The target is a glycoside hydrolase family 3 N-terminal domain-containing protein from Rhodococcus erythropolis, possibly just one domain of it: MPHSEIARIAAAFVHGVQTSGVAAIAKHFPGFPVLEHDPAAKDTAVGAKGWSTKTLTPFKAVVNAGVSRMMIGPAIVEAVDPTAPTTASSITVRASQEDLGFRGVVGSDDLDSPATARGRAPAETALASLLAGADRLLIPGGDEVATVAKSLAAAAVRNPIVGERLRNAANRVRALVNATDLCDFPGKQKRG

The starting design is a 64-residue minibinder: DDDLLEQIRKRLKKGRVELIFDVDEDGEIVIINVYSEDDERVILRVYRDDDGDIRYVVEPDDDD

Co-folded model of the target and the binder:
């Protein structure tokens, strides 16, 4: 009952928010109802404990309700992909798209979280997340922003696979903006 | 070139930023929109010049 009730409430929320012209975000896919360790701690994996395919029920409901955005979680969810943090897991992103039918914008969680970064530099983590299927990246501010942006741009020119991913990400974001042009309305503090 | 990257660094403070990608009409210019927590925006345009070199320009995010 809890998963089905959560799914019903979440779908109603998505309908209500998006009918008012605001993009809703489903997070943190694929879900981790029980954490063994703080995801901010290095080397933390979200264990299979408590995660099952029923964890996807609320996500499937919001995808069916037309949720615009999905945020992928920071840690390894071993039952889905034991080889990569979710932010760098193409298997996880493809599951949202192919199994649940999600066609909106995929955003990363904090790419500097220890569970995600696992000792890698921000530029490496950002590239891995883009390649995995994230369309928007959340990174720490400050000095690393320029390094990450330059590194992604250089990779996009140098590597056709990265360029294609970046272009696909751009197209998904553009499609979302066009579909929800109310996101730029004065209610979002934009003056016209 | 390095002056433009320094402008990005000076304008984006602590906290998190979100990178949002775009391309121009022909798909030849990569655009990286950088959004800060304080709603400050920096637009980085990245393109290949006639010699094939990567260039970038930091643009102000002003609404007229």
């Amino acid at each position: 009952m809890p998963h089905s009730e959560i799914a019903r409430i979440a779908a109603a929320f998505v309908h209500g928010v998006q009918t008012s012209g605001v993009a809703a975000i489903a997070k943190h896919f694929p879900g981790f109802p029980v954490l063994e360790h703080d995801p901010a701690a290095k080397d933390t994996a979200v264990g299979a404990k408590g995660w099952s395919t029923k964890t996807l029920t609320p996500f499937k409901a919001v995808v069916n309700a037309g949720v615009s955005r999905m945020m992928i979680g920071p840690a390894i969810v071993e039952a889905v992909d034991p080889t990569a943090p979710t932010t760098a897991s193409s298997i996880t992103v493809r599951a949202s798209q192919e199994d649940l039918g999600f066609r909106g914008v995929v955003g990363s969680d904090d790419l500097d979280s220890p569970a995600t970064a696992r000792g890698r530099a921000p530029a490496e983590t950002a590239l891995a997340s883009l390649l995995a299927g994230a369309d928007r990246l959340l990174i720490p501010g400050g000095d690393e922003v320029a390094t990450v942006a330059k590194s992604l741009a250089a990779a996009a020119v140098r590597n056709p696979i990265v360029g294609e991913r970046l272009r696909n990400a751009a197209n998904r974001v553009r499609a979302l903006v066009n579909a929800t042009d109310l996101c730029d309305f004065p209610g979002k503090q934009k003056r016209g | 070139d390095d002056d433009l990257l320094e402008q990005i660094r000076k304008r984006l403070k602590k906290g998190r930023v979100e990178l949002i990608f775009d391309v121009d009409e022909d798909g030849e210019i990569v655009i990286i929109n950088v959004y800060s927590e304080d709603d400050e925006r920096v637009i980085l345009r990245v393109y290949r010049d006639d010699d094939g070199d990567i260039r970038y320009v930091v643009e102000p995010d002003d609404d007229d």

The site on the target combines a strand, Arg136 to Pro140, with a helical surface rich in nonpolar residues such as Val145, Ala149, Leu152, Ala153, Val157 and Leu166. Its charged residues include Arg69, Asp110, Arg136, Asp143 and Arg174. All structures and binding changes here come from computation, with nothing measured in the lab. Each trial mutates the incumbent, the best design so far, beginning with a starting design that cannot be placed reliably on the target.

Trial 1 is Arg9→Glu + Asp22→Asn, reversing a charge in the binder's helix and removing one from its first strand. Neither original residue has contacts that can be assigned. As a result of the pair, predicted affinity decreases. The variant also lacks a reliable placement, so contacts cannot explain the loss, and the starting design stays.

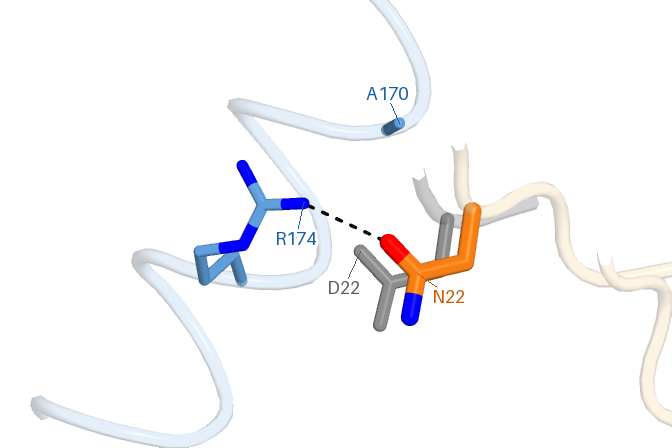
Asp22→Asn, with the old side chain in gray, the new one in orange, and target Ala170 and Arg174 in blue. Each close-up shows one of several predicted models, with close polar atoms joined by dashes; the text counts only contacts that most of the models share.

Trial 2, Ile32→Glu, puts a carboxylate in place of a nonpolar second-strand residue whose partners are undefined. The computed effect on binding is detrimental, and the mutation is dropped. No trustworthy interface emerges, though glutamate's weaker preference for strands could play a part.

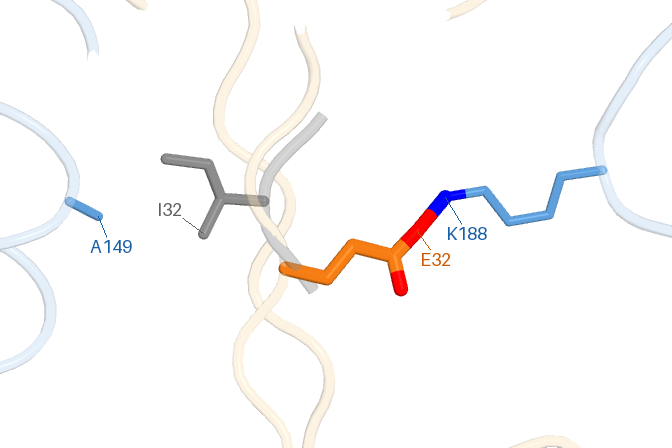
Ile32→Glu, shown with target Ala149 and Lys188.

Trial 3, Tyr35→Glu, replaces an aromatic residue on the same strand, again with no assignable contacts. The variant is predicted to engage the target more strongly than the incumbent does, and takes its place. The binder now has a defined position, yet Glu35 makes no consistent contact with the target. The benefit is presumably indirect, and the contacts do not reveal its source.

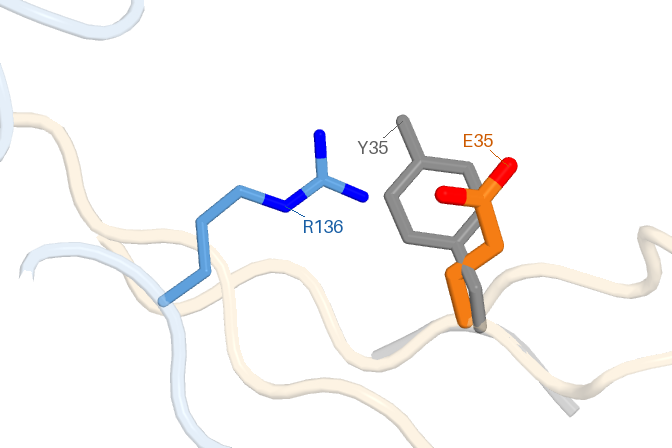
Tyr35→Glu, shown with target Arg136.

Trial 4 is Leu4→Val + Leu19→Trp. In the binder's helix, Leu4 rests against target Ala146 and Lys150. On the first strand, Leu19 forms a backbone hydrogen bond with target Leu137 and touches Ile139. Modelled binding with the pair worsens sharply, and neither mutation is kept. The binder loses its defined position. An indole may be too bulky where the two strands pair, but the shorter side chain at position 4 could also contribute.

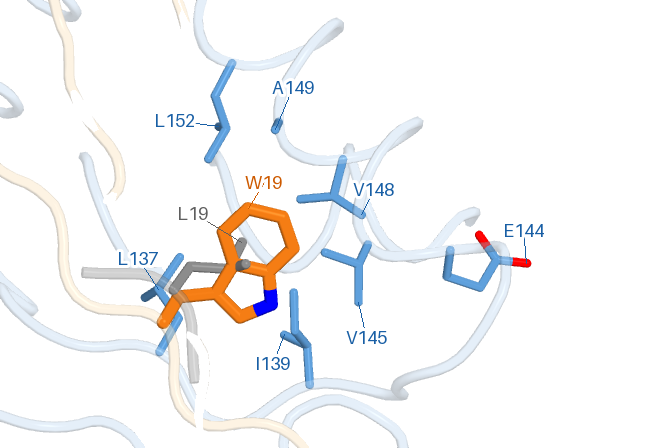
Leu19→Trp, shown with target Leu137, Ile139, Val145, Val148 and Leu152.

Trial 5 is Phe21→Ile. This first-strand ring sits among target Leu130, Asp135, Leu137, Leu152 and Leu166. The predicted direction for binding is steeply downward, so Phe21 stays. No dependable complex remains. Isoleucine is also hydrophobic, which suggests that this mostly nonpolar pocket needs the reach and broad face of the ring.

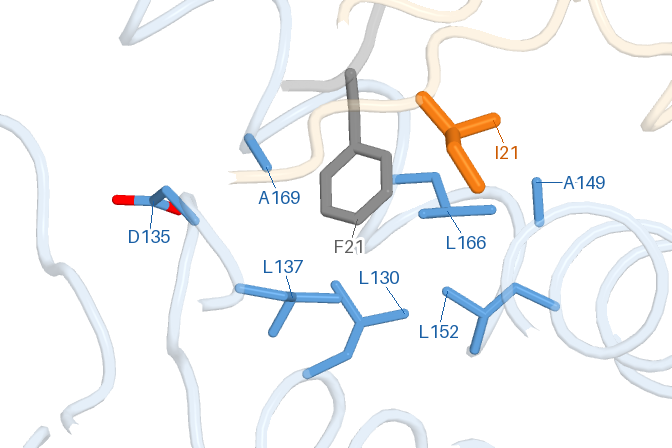
Phe21→Ile, shown with target Leu130, Asp135, Leu137, Leu152 and Leu166.

Trial 6, Val30→Leu, lengthens a second-strand residue that touches target Ala153 and Leu166. According to the prediction, the variant binds about as well as the incumbent, which is retained. Leu30 keeps the contact with Leu166 but gives up Ala153. Binder Ile54 replaces Val46 against target Ala153, and binder Phe21 loses touch with target Asp135. The extra carbon seems to redistribute the packing without improving it.

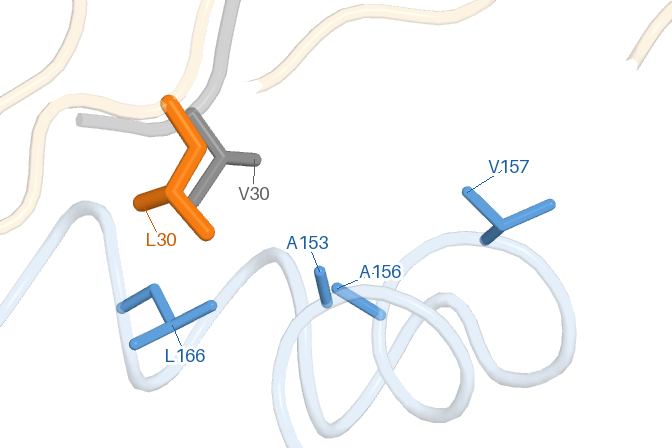
Val30→Leu, shown with target Ala153, Ala156, Val157 and Leu166.

Trial 7 is Val23→Glu + Ile32→Leu. First-strand Val23 lies against target Arg167 and hydrogen bonds through its backbone to Arg174, while binder Ile32 covers target Ala149 and Ala153. As a result of these mutations, predicted affinity falls greatly, and both are discarded. The variant cannot be positioned with confidence, even though it offers an acid near two arginines. Either change could be responsible, since each removes a β-branched residue suited to both strand structure and nonpolar packing.

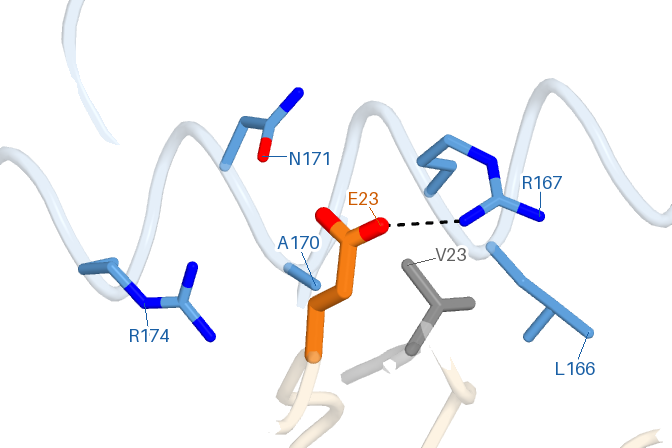
Val23→Glu, shown with target Leu166, Arg167, Ala170, Asn171 and Arg174.

Trial 8 is Asp22→Tyr + Leu44→Ile. Asp22 forms a salt bridge with target Arg174, and Leu44, on the binder's third strand, meets target Ala149. The computed effect on binding is strongly detrimental, leaving the incumbent unchanged. No reliable interface survives. Tyrosine cannot supply the charge for the salt bridge, a plausible cause, although the altered branching at position 44 is not tested separately.

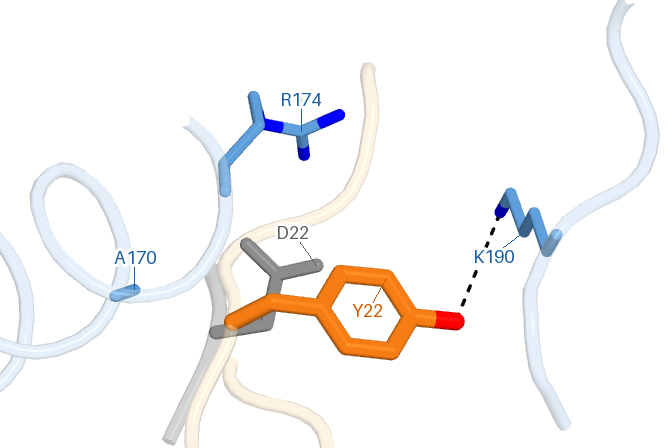
Asp22→Tyr, shown with target Ala170, Arg174 and Lys190.

Trial 9, Leu19→Val, shortens the residue that pairs with the backbone of target Leu137 and leans on Ile139. The variant is predicted to engage the target far less strongly than the incumbent does, and is set aside. Its placement becomes uncertain. Valine suits strands and has the same backbone groups, so the likely shortcoming is too little reach into the target's nonpolar surface.

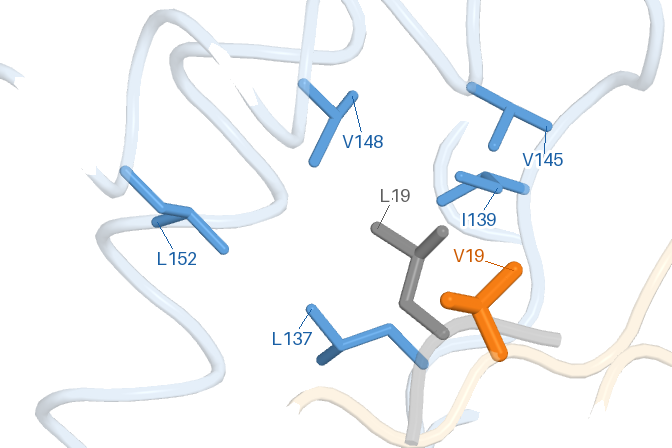
Leu19→Val, shown with target Leu137, Ile139, Val145, Val148 and Leu152.

Trial 10 is Asp1→Glu + Leu19→Gln. Asp1, at the binder's N terminus, has no lasting target contact, whereas Leu19 engages target Leu137 and Ile139. Modelled binding with the pair becomes much worse, and the incumbent stands. The variant has no convincing bound arrangement. A polar amide in nonpolar surroundings is the likelier cause, though the terminal mutation cannot be excluded.

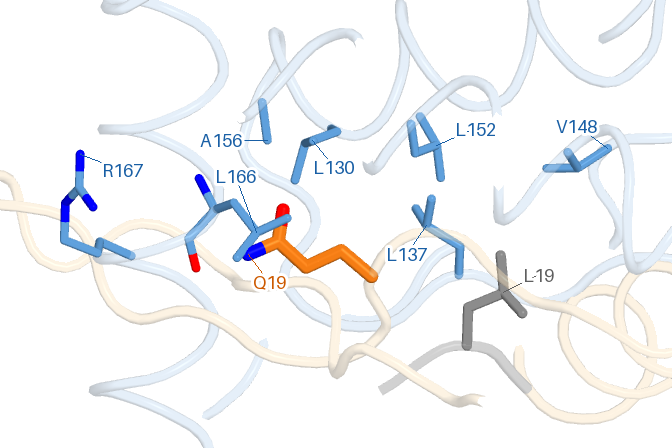
Leu19→Gln, overlaid on the earlier design's pose, with target Leu130, Leu137, Val148 and Leu152.

Trial 11 is Leu19→Ile + Val34→Leu. Leu19 has its backbone bond to target Leu137 and its contact with Ile139, while second-strand Val34 only grazes target Val145. The predicted direction for binding is steeply upward, and both mutations enter the incumbent. Ile19 keeps the backbone bond and packs against target Leu137, Ile139 and Leu152, and Leu34 reaches target Ala149. Binder Val17 and Val23 lose their packing against target Ile139 and Arg167, respectively. Fuller coverage of the nonpolar surface between the target's strand and helix probably explains the gain, but neither mutation can be credited alone.

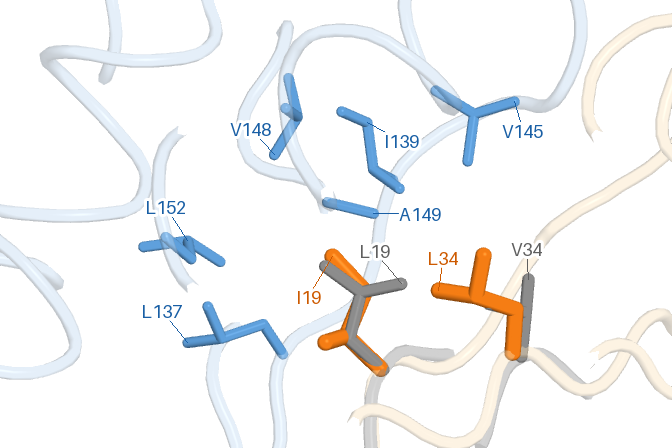
Leu19→Ile + Val34→Leu, shown with target Leu137, Ile139, Val145, Ala149 and Leu152.

Trial 12 is Val23→Phe, at a residue whose remaining link is its backbone hydrogen bond to target Arg174. According to the prediction, the variant binds worse than the incumbent, so valine stays. Phe23 preserves that bond and touches target Arg167, Ala170, Asn171 and Arg174, but binder Val30 loses contact with target Val157. The ring may gain a largely polar surface at the expense of better packing nearby.

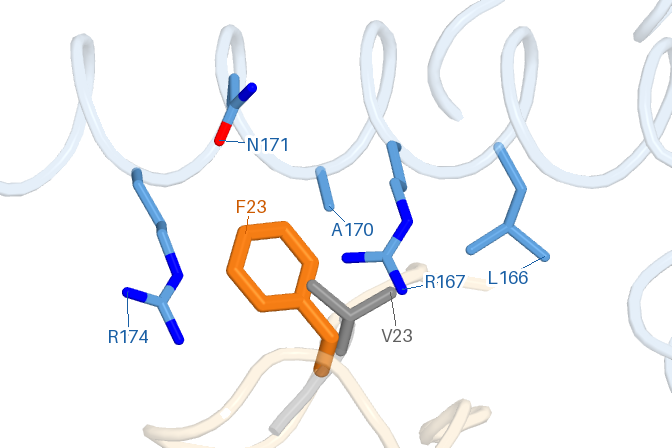
Val23→Phe, shown with target Leu166, Arg167, Ala170, Asn171 and Arg174.

Trial 13 is Val17→Arg + Glu18→Asp, both on the first strand. Val17 pairs with the backbone of target Ile139 and touches Val145, while Glu18 forms salt bridges with target Arg69 and Arg136. As a result of the pair, expected affinity drops sharply, and neither is carried forward. The complex is no longer well defined. Arginine may fit poorly against a nonpolar patch, and the shorter aspartate may struggle to reach both target arginines. These possibilities cannot be separated here.

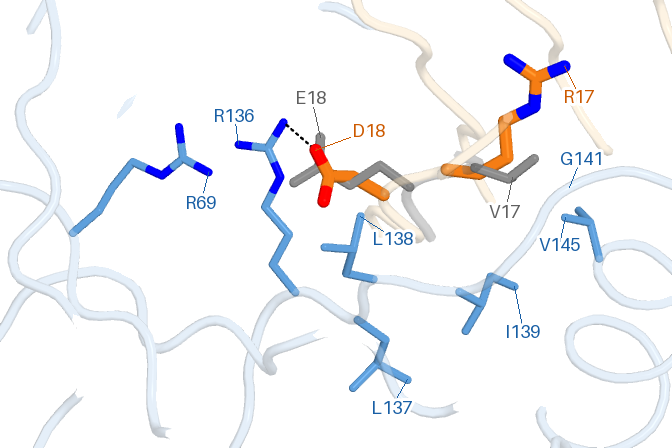
Val17→Arg + Glu18→Asp, shown with target Arg69, Arg136, Ile139 and Val145.

Trial 14 is Ile29→Leu + Val30→Pro. Loop residue Ile29 has no persistent target contact, and Val30 now lies against target Ala153, Ala156, Val157 and Leu166. The computed effect on binding is favorable, and this variant becomes the incumbent. Pro30 keeps the same partners, and Leu29 brushes target Val157. Binder Phe21, Val23 and Ile32 gain contacts with target Ala169, Arg167 and Ala149, respectively, while binder Val46, Arg48 and Ile54 lose theirs with target Ala153, Val157 and Arg158. Proline may stiffen the entry to the second strand and adjust how the sheet sits, though its share of the gain is unknown.

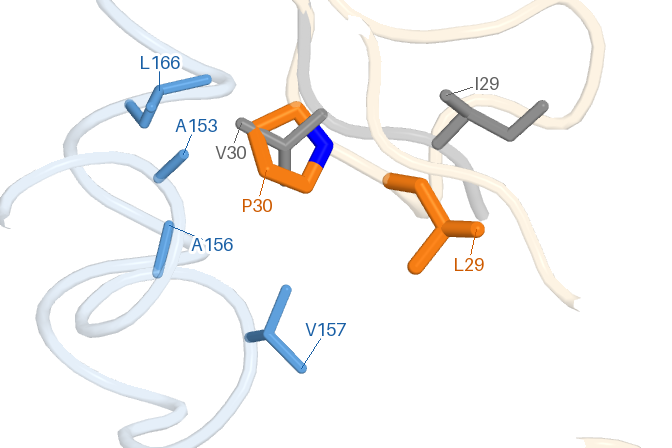
Ile29→Leu + Val30→Pro, shown with target Ala153, Ala156, Val157 and Leu166.

Trial 15 is Ile19→Leu + Glu35→Asn. Ile19 bonds to the backbone of target Leu137 and packs against Leu137 and Ile139, while Glu35 has no regular partner. Modelled binding with the pair holds about level, and the incumbent is kept. Leu19 retains the backbone bond and the Ile139 contact, and Asn35 remains unengaged. Both isomers appear acceptable at position 19, which hints, without proving it, that Leu34 matters to the gain in trial 11.

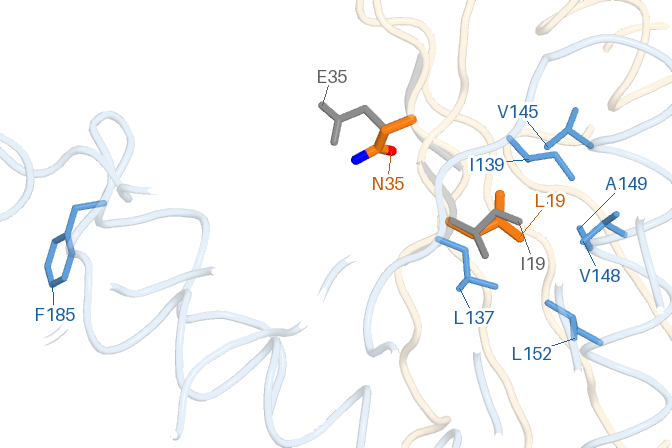
Ile19→Leu + Glu35→Asn, shown with target Leu137, Ile139, Val145, Ala149 and Leu152.

Trial 16 is Glu18→Trp + Gly27→Tyr. Glu18 bridges target Arg69 and Arg136, and loop residue Gly27 just skims target Arg167. According to the prediction, the variant binds much as the incumbent does, and it is not adopted. Trp18 trades the salt bridges for packing against target Met71, Arg136, Leu137 and Leu138. Tyr27 settles on target Arg167, while binder Ile32 loses target Ala149. The added packing may roughly offset the lost interactions.

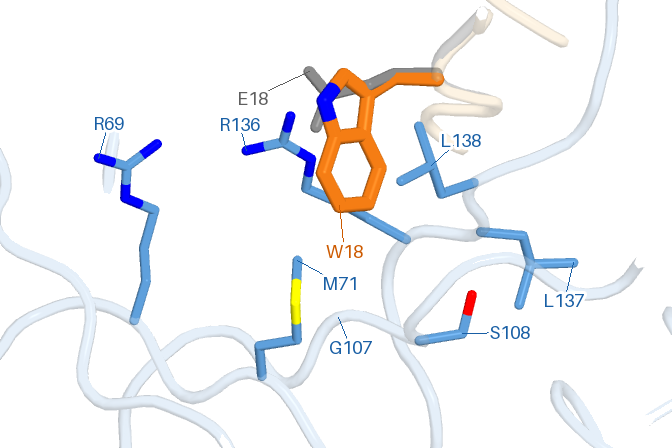
Glu18→Trp, shown with target Arg69, Met71, Arg136, Leu137 and Leu138.

The best design overall comes from trial 14 and carries Leu19→Ile + Ile29→Leu + Val30→Pro + Val34→Leu + Tyr35→Glu. It has a confidently modelled interface and is predicted to bind far better than the starting design.

Its sequence is: DDDLLEQIRKRLKKGRVEIIFDVDEDGELPIINLESEDDERVILRVYRDDDGDIRYVVEPDDDD

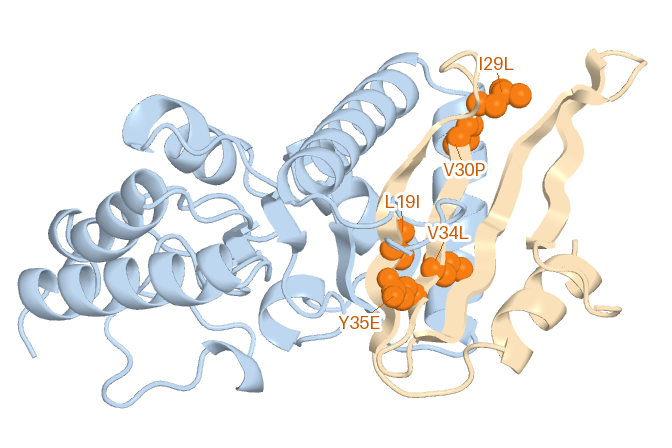
The whole final complex, with the target in pale blue, the binder in pale orange, and side chains that differ from the start as orange spheres.

Against this target, the predictions favor a binder that pairs a strand with the target's own and covers the neighboring helices with closely fitted nonpolar side chains. Binder positions 17 and 19 supply backbone hydrogen bonds to target Ile139 and Leu137. Position 19 does best with isoleucine or leucine, and position 21 with phenylalanine. On the second strand, Pro30, Ile32 and Leu34 cover the target surface from Val145 to Val157, although the proline and leucine each arrive alongside another mutation. Glutamate is favored over tyrosine at position 35, for reasons the contacts leave open.

Around this core, binder Arg9, Arg16, Glu18 and Asp22 meet opposite charges on target Asp143, Asp110, Arg69 with Arg136, and Arg174, respectively. Position 18 appears able to exchange its charge for aromatic packing, at least alongside Tyr27. The predictions argue most directly against valine at 19, isoleucine at 21, phenylalanine at 23 and glutamate at 32. With less certainty, because the evidence comes from paired mutations, they also discourage tryptophan or glutamine at 19, charges in place of Val17 or Val23, and loss of the acid at 22.